User: How does this minibinder sit on its target, a RICIN domain-containing protein from Streptomyces?
Target: MRFGKIFGVTAGASLLFIGVGTGTANASGSAIIENQHSGLCIGVGSQRGNGAPAIQWGCVPGGVTPSDMKWSRWDGSASDGTAVTLLRNHYSDKCLGVGSSLANGAGVIQWDCNNASDEKWWFEDGELRNVYSGKCLGTGSSQSTGTQLIQWDCNGASDERWRMYSV
Starting design: SQAERFEEFEEEYNELVEAFKEVKSEEDRQEFLEALNVLLYQTEDVYHDVYYEGQDPELLAKFEELILGIEDLIAQAQQ

A model of the two together, with the target as the first chain:
Amino acid sequence: MRFGKIFGVTAGASLLFIGVGTGTANASGSAIIENQHSGLCIGVGSQRGNGAPAIQWGCVPGGVTPSDMKWSRWDGSASDGTAVTLLRNHYSDKCLGVGSSLANGAGVIQWDCNNASDEKWWFEDGELRNVYSGKCLGTGSSQSTGTQLIQWDCNGASDERWRMYSV
Amino acid sequence: SQAERFEEFEEEYNELVEAFKEVKSEEDRQEFLEALNVLLYQTEDVYHDVYYEGQDPELLAKFEELILGIEDLIAQAQQ
């Protein structure tokens, strides 16, 4: 490379990540996702592993948002042809999903982006509704940072409603 | 250490500020933007850890300033 240095990583890995457009799309197409009840933002903290919790954390208005609270929106389709979104985390490079659970109160996680229905979400009227479970992303009325997000029957409450802001 | 990582990123940023003066062709511009995006990604990754550890507000502020500088240089190179 005529310009720049690569620190602490193999050149091929960094170049592939940045050169595929996902790095550029992350910079131009990123969003933060704020809960209407708590005012907190979806993040993953410092965890990058499959199955690790998605949490709510303090948003950084007017500052530099840490990469774990930035999410790329990717277009997809449910099996019935309806438009869905996938949410890919900038820090972990994993997608927001519910795994195999259909239960109310089950923790929402991050997992390798695999195009499975549990990683697909309808976003309508502020609700993020999971294609696999049919349940809505929520906080369980929590207003605490670090709380793992959950899925729950869609009920229209503010703790199950979200705002997305382009960053 | 994170402070040592900062110094490395800042040095690279300063080198890229000077290298921008040598960007002449579209091919040069694309290579330069790729270098900036790699630097931004690497800097943000360490910034994330400084942010969540919460133990060094001076270093946190330095990272914020550097990230904003890198983003500004990217914007300039895209014009």
């Amino acid at each position: 490379m005529r310009f720049g240095k690569i620190f602490g990583v193999t050149a091929g890995a960094s170049l592939l990540f940045i050169g595929v457009g996902t790095g550029t799309a992350n910079a131009s197409g990123s969003a933060i996702i704020e809960n209407q009840h708590s005012g907190l933002c979806i993040g993953v903290g410092s965890q990058r592993g499959n199955g690790a919790p998605a949490i709510q954390w303090g948003c950084v208005p007017g500052g530099v948002t840490p990469s774990d609270m930035k999410w790329s929106r990717w277009d997809g389709s449910a099996s019935d042809g309806t438009a869905v979104t996938l949410l890919r985390n900038h820090y972990s490079d994993k997608c927001l999903g519910v795994g195999s659970s259909l239960a109310n109160g089950a923790g929402v996680i991050q997992w390798d982006c695999n195009n499975a229905s549990d990683e697909k979400w309808w976003f309508e009227d502020g609700e993020l509704r999971n294609v696999y479970s049919g349940k809505c992303l929520g906080t369980g009325s929590s207003q605490s940072t670090g709380t793992q997000l959950i899925q729950w029957d869609c009920n229209g409450a503010s703790d199950e409603r979200w705002r997305m802001y382009s960053v | 250490s994170q402070a040592e990582r900062f110094e490395e990123f800042e040095e690279e940023y300063n080198e890229l500020v000077e290298a921008f003066k040598e960007v002449k062709s579209e091919e040069d511009r694309q290579e330069f933007l790729e270098a900036l995006n790699v630097l931004l990604y690497q800097t943000e990754d360490v910034y994330h850890d400084v942010y969540y550890e919460g133990q060094d507000p001076e270093l946190l502020a330095k990272f914020e300033e550097l990230i904003l500088g890198i983003e500004d240089l990217i914007a300039q190179a895209q014009q």

Expert: All structures and outcomes here are computed, not measured. The binder has three helices. The first two gather around the target's N-terminal F3 and F7. Farther along helix 2, the binder's E44 and D45 form salt bridges with target K70 and R48, while its Y47, H48, Y51 and Y52 cover a patch including target W57, P66, D68 and Y91. Helix 3 rests against target V64. This design is the initial reference, against which candidates are compared.

User: Assume E44Q is introduced in the binder. Is binding predicted to drop?

Expert: Yes, it is predicted to drop, so the reference stands. Glutamine lacks the charge that pairs E44 with target K70, which may explain the loss, though its own placement is uncertain.

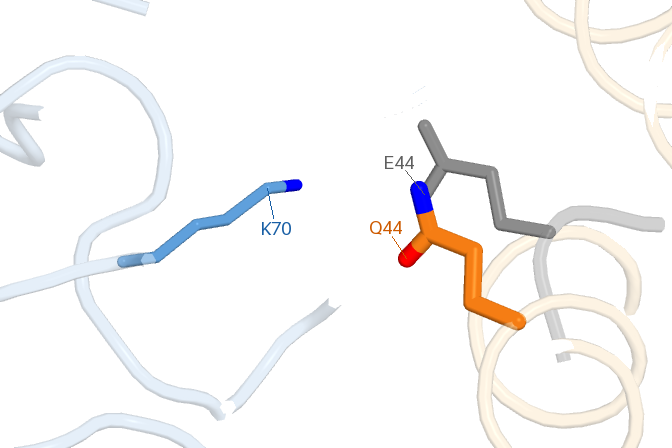
E44Q near target K70, with the old side chain gray, the new one orange and target residues blue. Throughout, dashed lines are the polar contacts of just the one model drawn; some don't hold up in repeat predictions, and the text doesn't count them.

User: True or false: Y51L is predicted to favor binding.

Expert: False; it is predicted to disfavor it. The tyrosine lies against target V60 and P66. Leucine has no reliable modelled position, but may be too small to cover that surface.

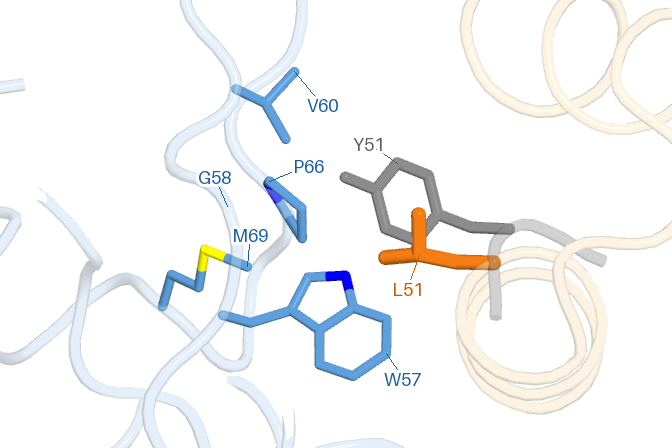
Y51L with target W57, V60 and P66.

User: Is Y47F likely to gain or lose affinity?

Expert: Likely neither, so tyrosine stays. Phenylalanine gives up a hydrogen bond to the target's V64 backbone but still touches V64 and P66, suggesting that the ring matters more than the hydroxyl.

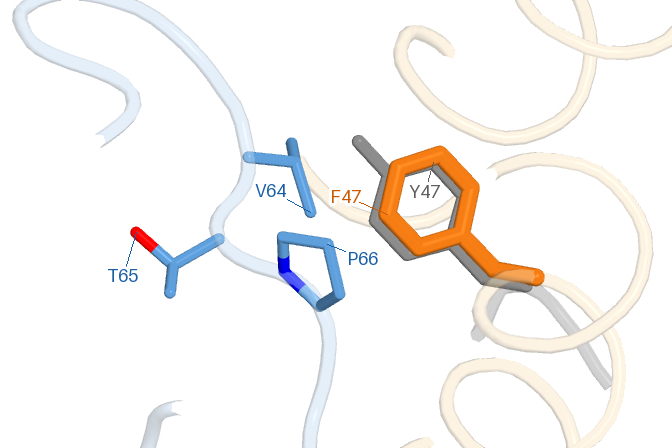
Y47F with target V64, T65 and P66.

User: Which way does predicted binding move with H48I?

Expert: Upward, and this candidate becomes the reference. Histidine hydrogen-bonds to the target's G45 backbone and touches S46, D68 and Y91. Isoleucine trades that bond for packing on G45 and keeps the other neighbors, so a branched, nonpolar group seems to fit better.

Other contacts shift too. Binder Y41 engages target R48 and binder E31 pairs with target R2, while binder Q42 loses some of its hold and the salt bridge from E44 to target K70 disappears.

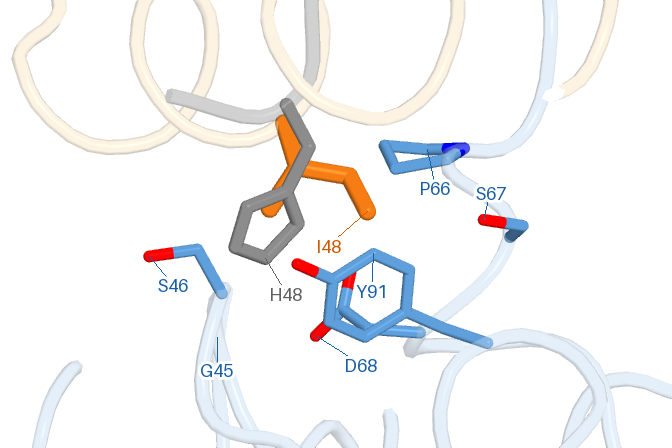
H48I with target G45, S46, D68 and Y91.

User: Tag the prediction for Y51W: better, worse or tie.

Expert: Worse. In this reference, Y51 contacts target W57, V60, P66 and M69 and hydrogen-bonds to the backbone of G58 and C59. Tryptophan keeps the packing but loses those bonds. Since leucine also fails, the site probably wants a ring tipped with a hydroxyl.

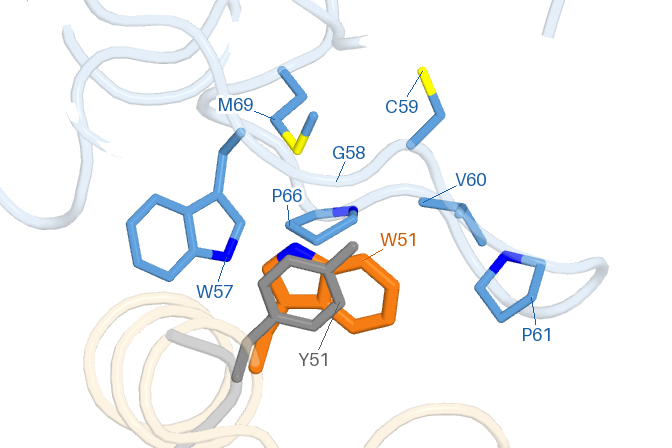
Y51W with target W57, G58, C59 and P66.

User: Tell me what N37E does to predicted affinity.

Expert: It leaves it about level, and N37 stays. Neither side chain makes lasting contact with the target, so the added charge apparently has nothing to act on.

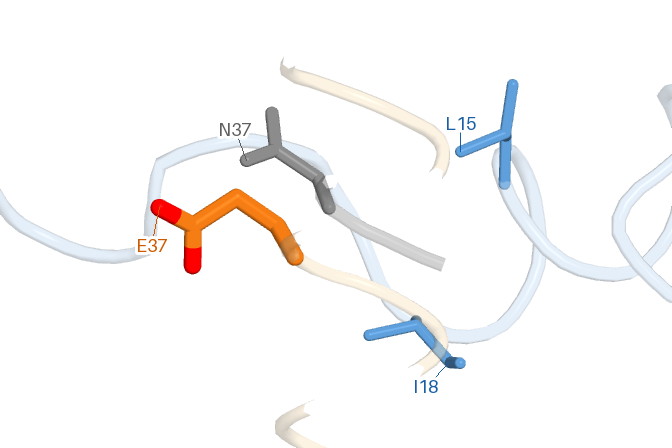
N37E with target L15 and I18.

User: Suppose A35S is introduced. Is binding predicted to drop?

Expert: No, it is predicted to hold, and the reference keeps alanine. Alanine sits against target F3, whereas serine hydrogen-bonds to that residue's backbone. The exchange looks roughly even.

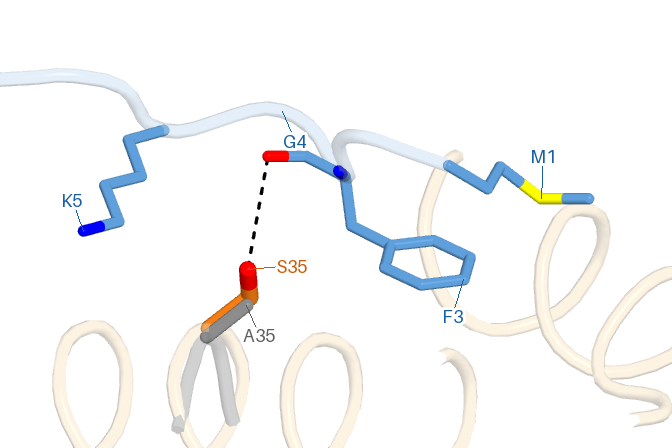
A35S with target F3, G4 and K5.

User: True or false: Y52H is expected to favor binding.

Expert: False; predicted binding falls sharply. Y52 nestles among target G45, W57, D68 and M69 and hydrogen-bonds to D68. Histidine cannot be placed with confidence, and its smaller ring may not reach far enough to do both jobs.

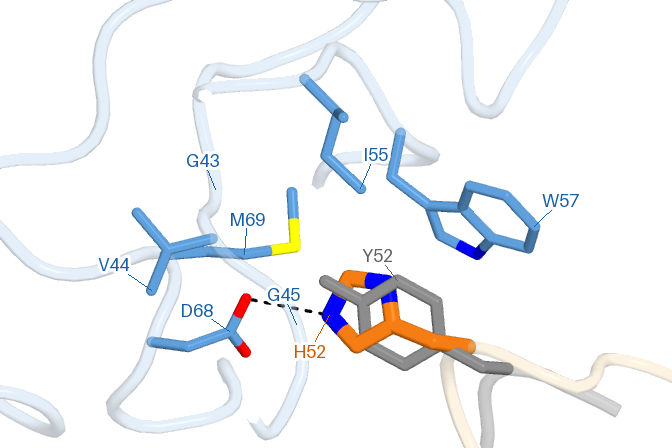
Y52H with target G45, W57, D68 and M69.

User: Is Y47M likely to gain or lose affinity?

Expert: Likely to lose it. Methionine's position is uncertain, whereas tyrosine and phenylalanine both settle against target V64 and P66. A flat aromatic ring plausibly suits that surface better than a flexible chain.

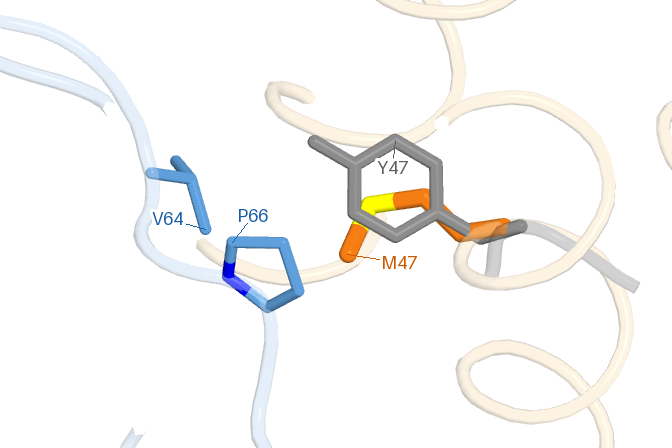
Y47M with target V64 and P66.

User: In which direction does predicted binding go with Y41F?

Expert: Upward, so Y41F joins H48I in the reference. Phenylalanine still lies against target R48 but drops tyrosine's hydrogen bond to it, and binder E31 loses its salt bridge with target R2. The hydroxyl seems dispensable, though these contacts do not explain the gain.

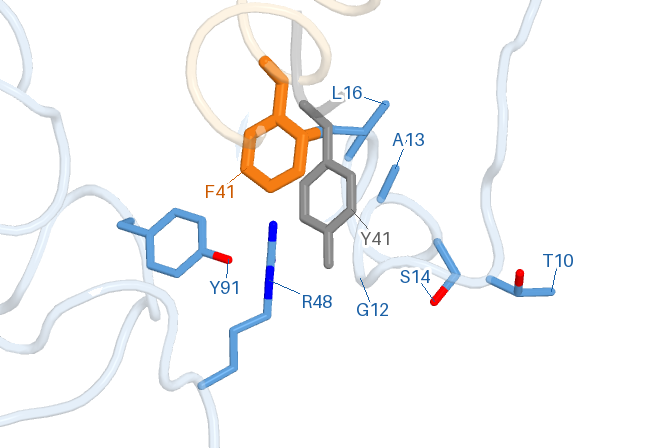
Y41F with target R48 and Y91.

User: Is Y52Q predicted to be better, worse or a tie?

Expert: Worse. Of tyrosine's target partners, glutamine keeps only W57, losing the hydrogen bond to D68. Binder I67 also leaves target V64. Polarity alone appears unable to replace the ring.

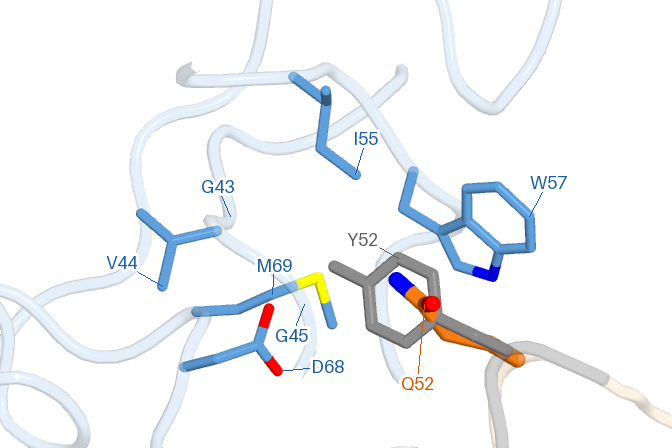
Y52Q with target G45, W57, D68 and M69.

User: What does D45Y do to predicted affinity?

Expert: It lowers it greatly. D45 forms a salt bridge with target R48 and a hydrogen bond with target Y91. Tyrosine loses both and leans on target T10 and Y91 instead. A short polar acid probably suits this spot better than a bulky ring.

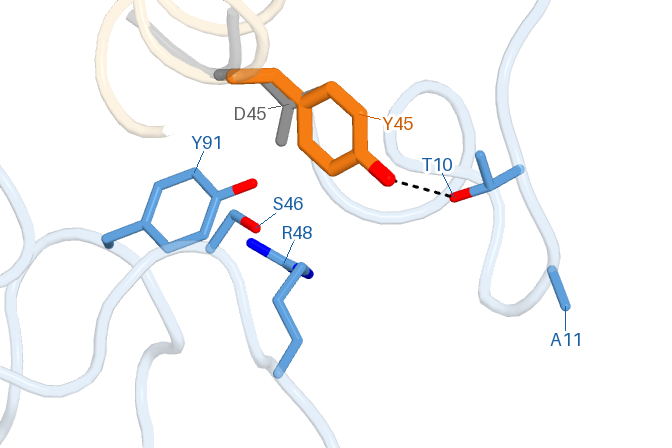
D45Y with target T10, R48 and Y91.

User: Assume I48F is introduced. Is binding predicted to drop?

Expert: Yes, a steep drop is predicted. Isoleucine fits among target G45, S46, D68 and Y91, while phenylalanine finds no dependable placement. Larger than either isoleucine or histidine, it may overfill the space.

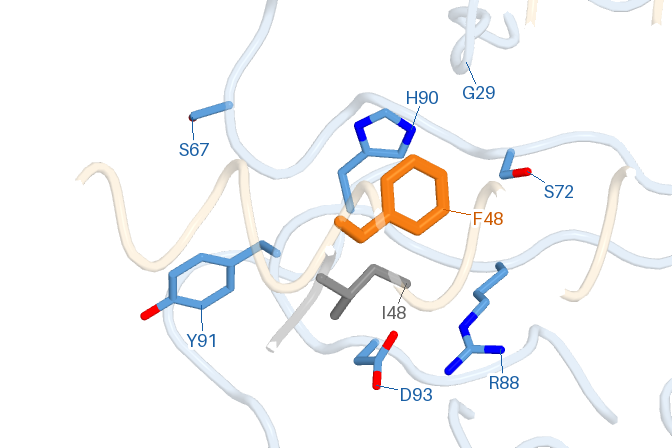
I48F with target S67, H90 and Y91.

User: True or false: on the current reference, E44Q is predicted to favor binding.

Expert: True, and it is carried forward. Here E44 only grazes target S67 and K70. Glutamine packs against P66 and S67 and hydrogen-bonds to S67, including its backbone. Binder F41 gains contact with target Y91, although binder D45 loses its salt bridge with R48.

The same change is unfavorable in the starting design, where E44 pairs with target K70. With that pairing gone since H48I, the charge presumably costs little to remove.

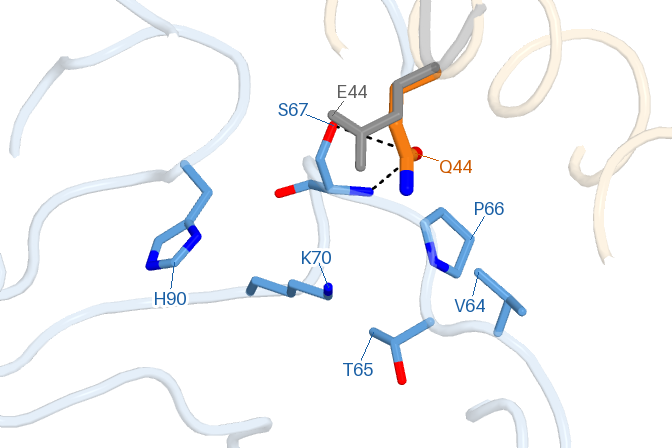
E44Q with target P66, S67 and K70.

User: Is Y52T likely to gain or lose affinity?

Expert: Likely to lose a great deal. Threonine touches only target W57, and binder E71 loses a salt bridge with target K70. Threonine has a hydroxyl, but seems too short to bring it to target D68 as tyrosine does.

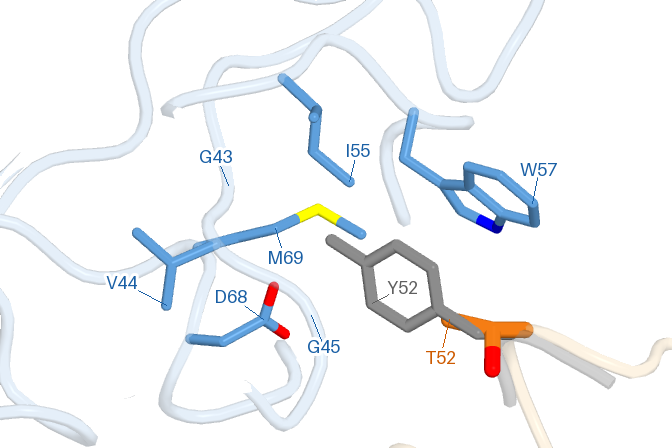
Y52T with target G45, W57, D68 and M69.

User: Which way does predicted binding move with E64Y, on helix 3?

Expert: Far downward. The binder's glutamate rests on target V64, whereas tyrosine meets G63. Binder Q44 loses its P66 contact and part of its bonding to S67, and binder E71 parts from K70. The bulky ring may disturb how the neighboring helix sits.

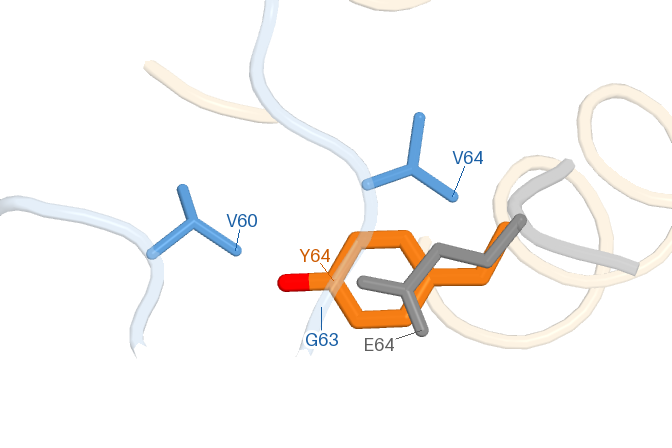
E64Y with target V60, G63 and V64.

User: Which design comes out best overall?

Expert: The one combining H48I, Y41F and E44Q. It is predicted to bind far better than the start, with a confidently modelled interface.
Final design: SQAERFEEFEEEYNELVEAFKEVKSEEDRQEFLEALNVLLFQTQDVYIDVYYEGQDPELLAKFEELILGIEDLIAQAQQ

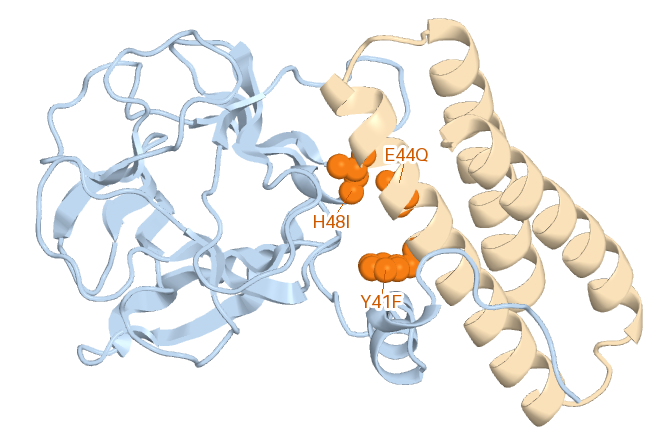
The final complex, with the target pale blue, the binder pale orange and the changed side chains as orange spheres.

User: What does this target want from a binder?

Expert: The predictions put the emphasis on helix 2. They favor tyrosine at binder positions 51 and 52, combining ring packing around target W57 with hydrogen bonds to the target's backbone and D68, respectively. Position 47 needs an aromatic ring against target V64 and P66, position 48 a compact nonpolar group such as isoleucine, and position 41 favors phenylalanine against target R48 and Y91. Aspartate at 45 bonds to target Y91, and glutamine at 44 suits target S67 once the K70 salt bridge is absent.

Binder positions 35 and 37 tolerate the changes tried, while most contacts around target F3 and F7 remain untested. The predictions argue against shrinking Y52, replacing Y51, removing the ring at 47, or putting bulky aromatics at 45, 48 or 64.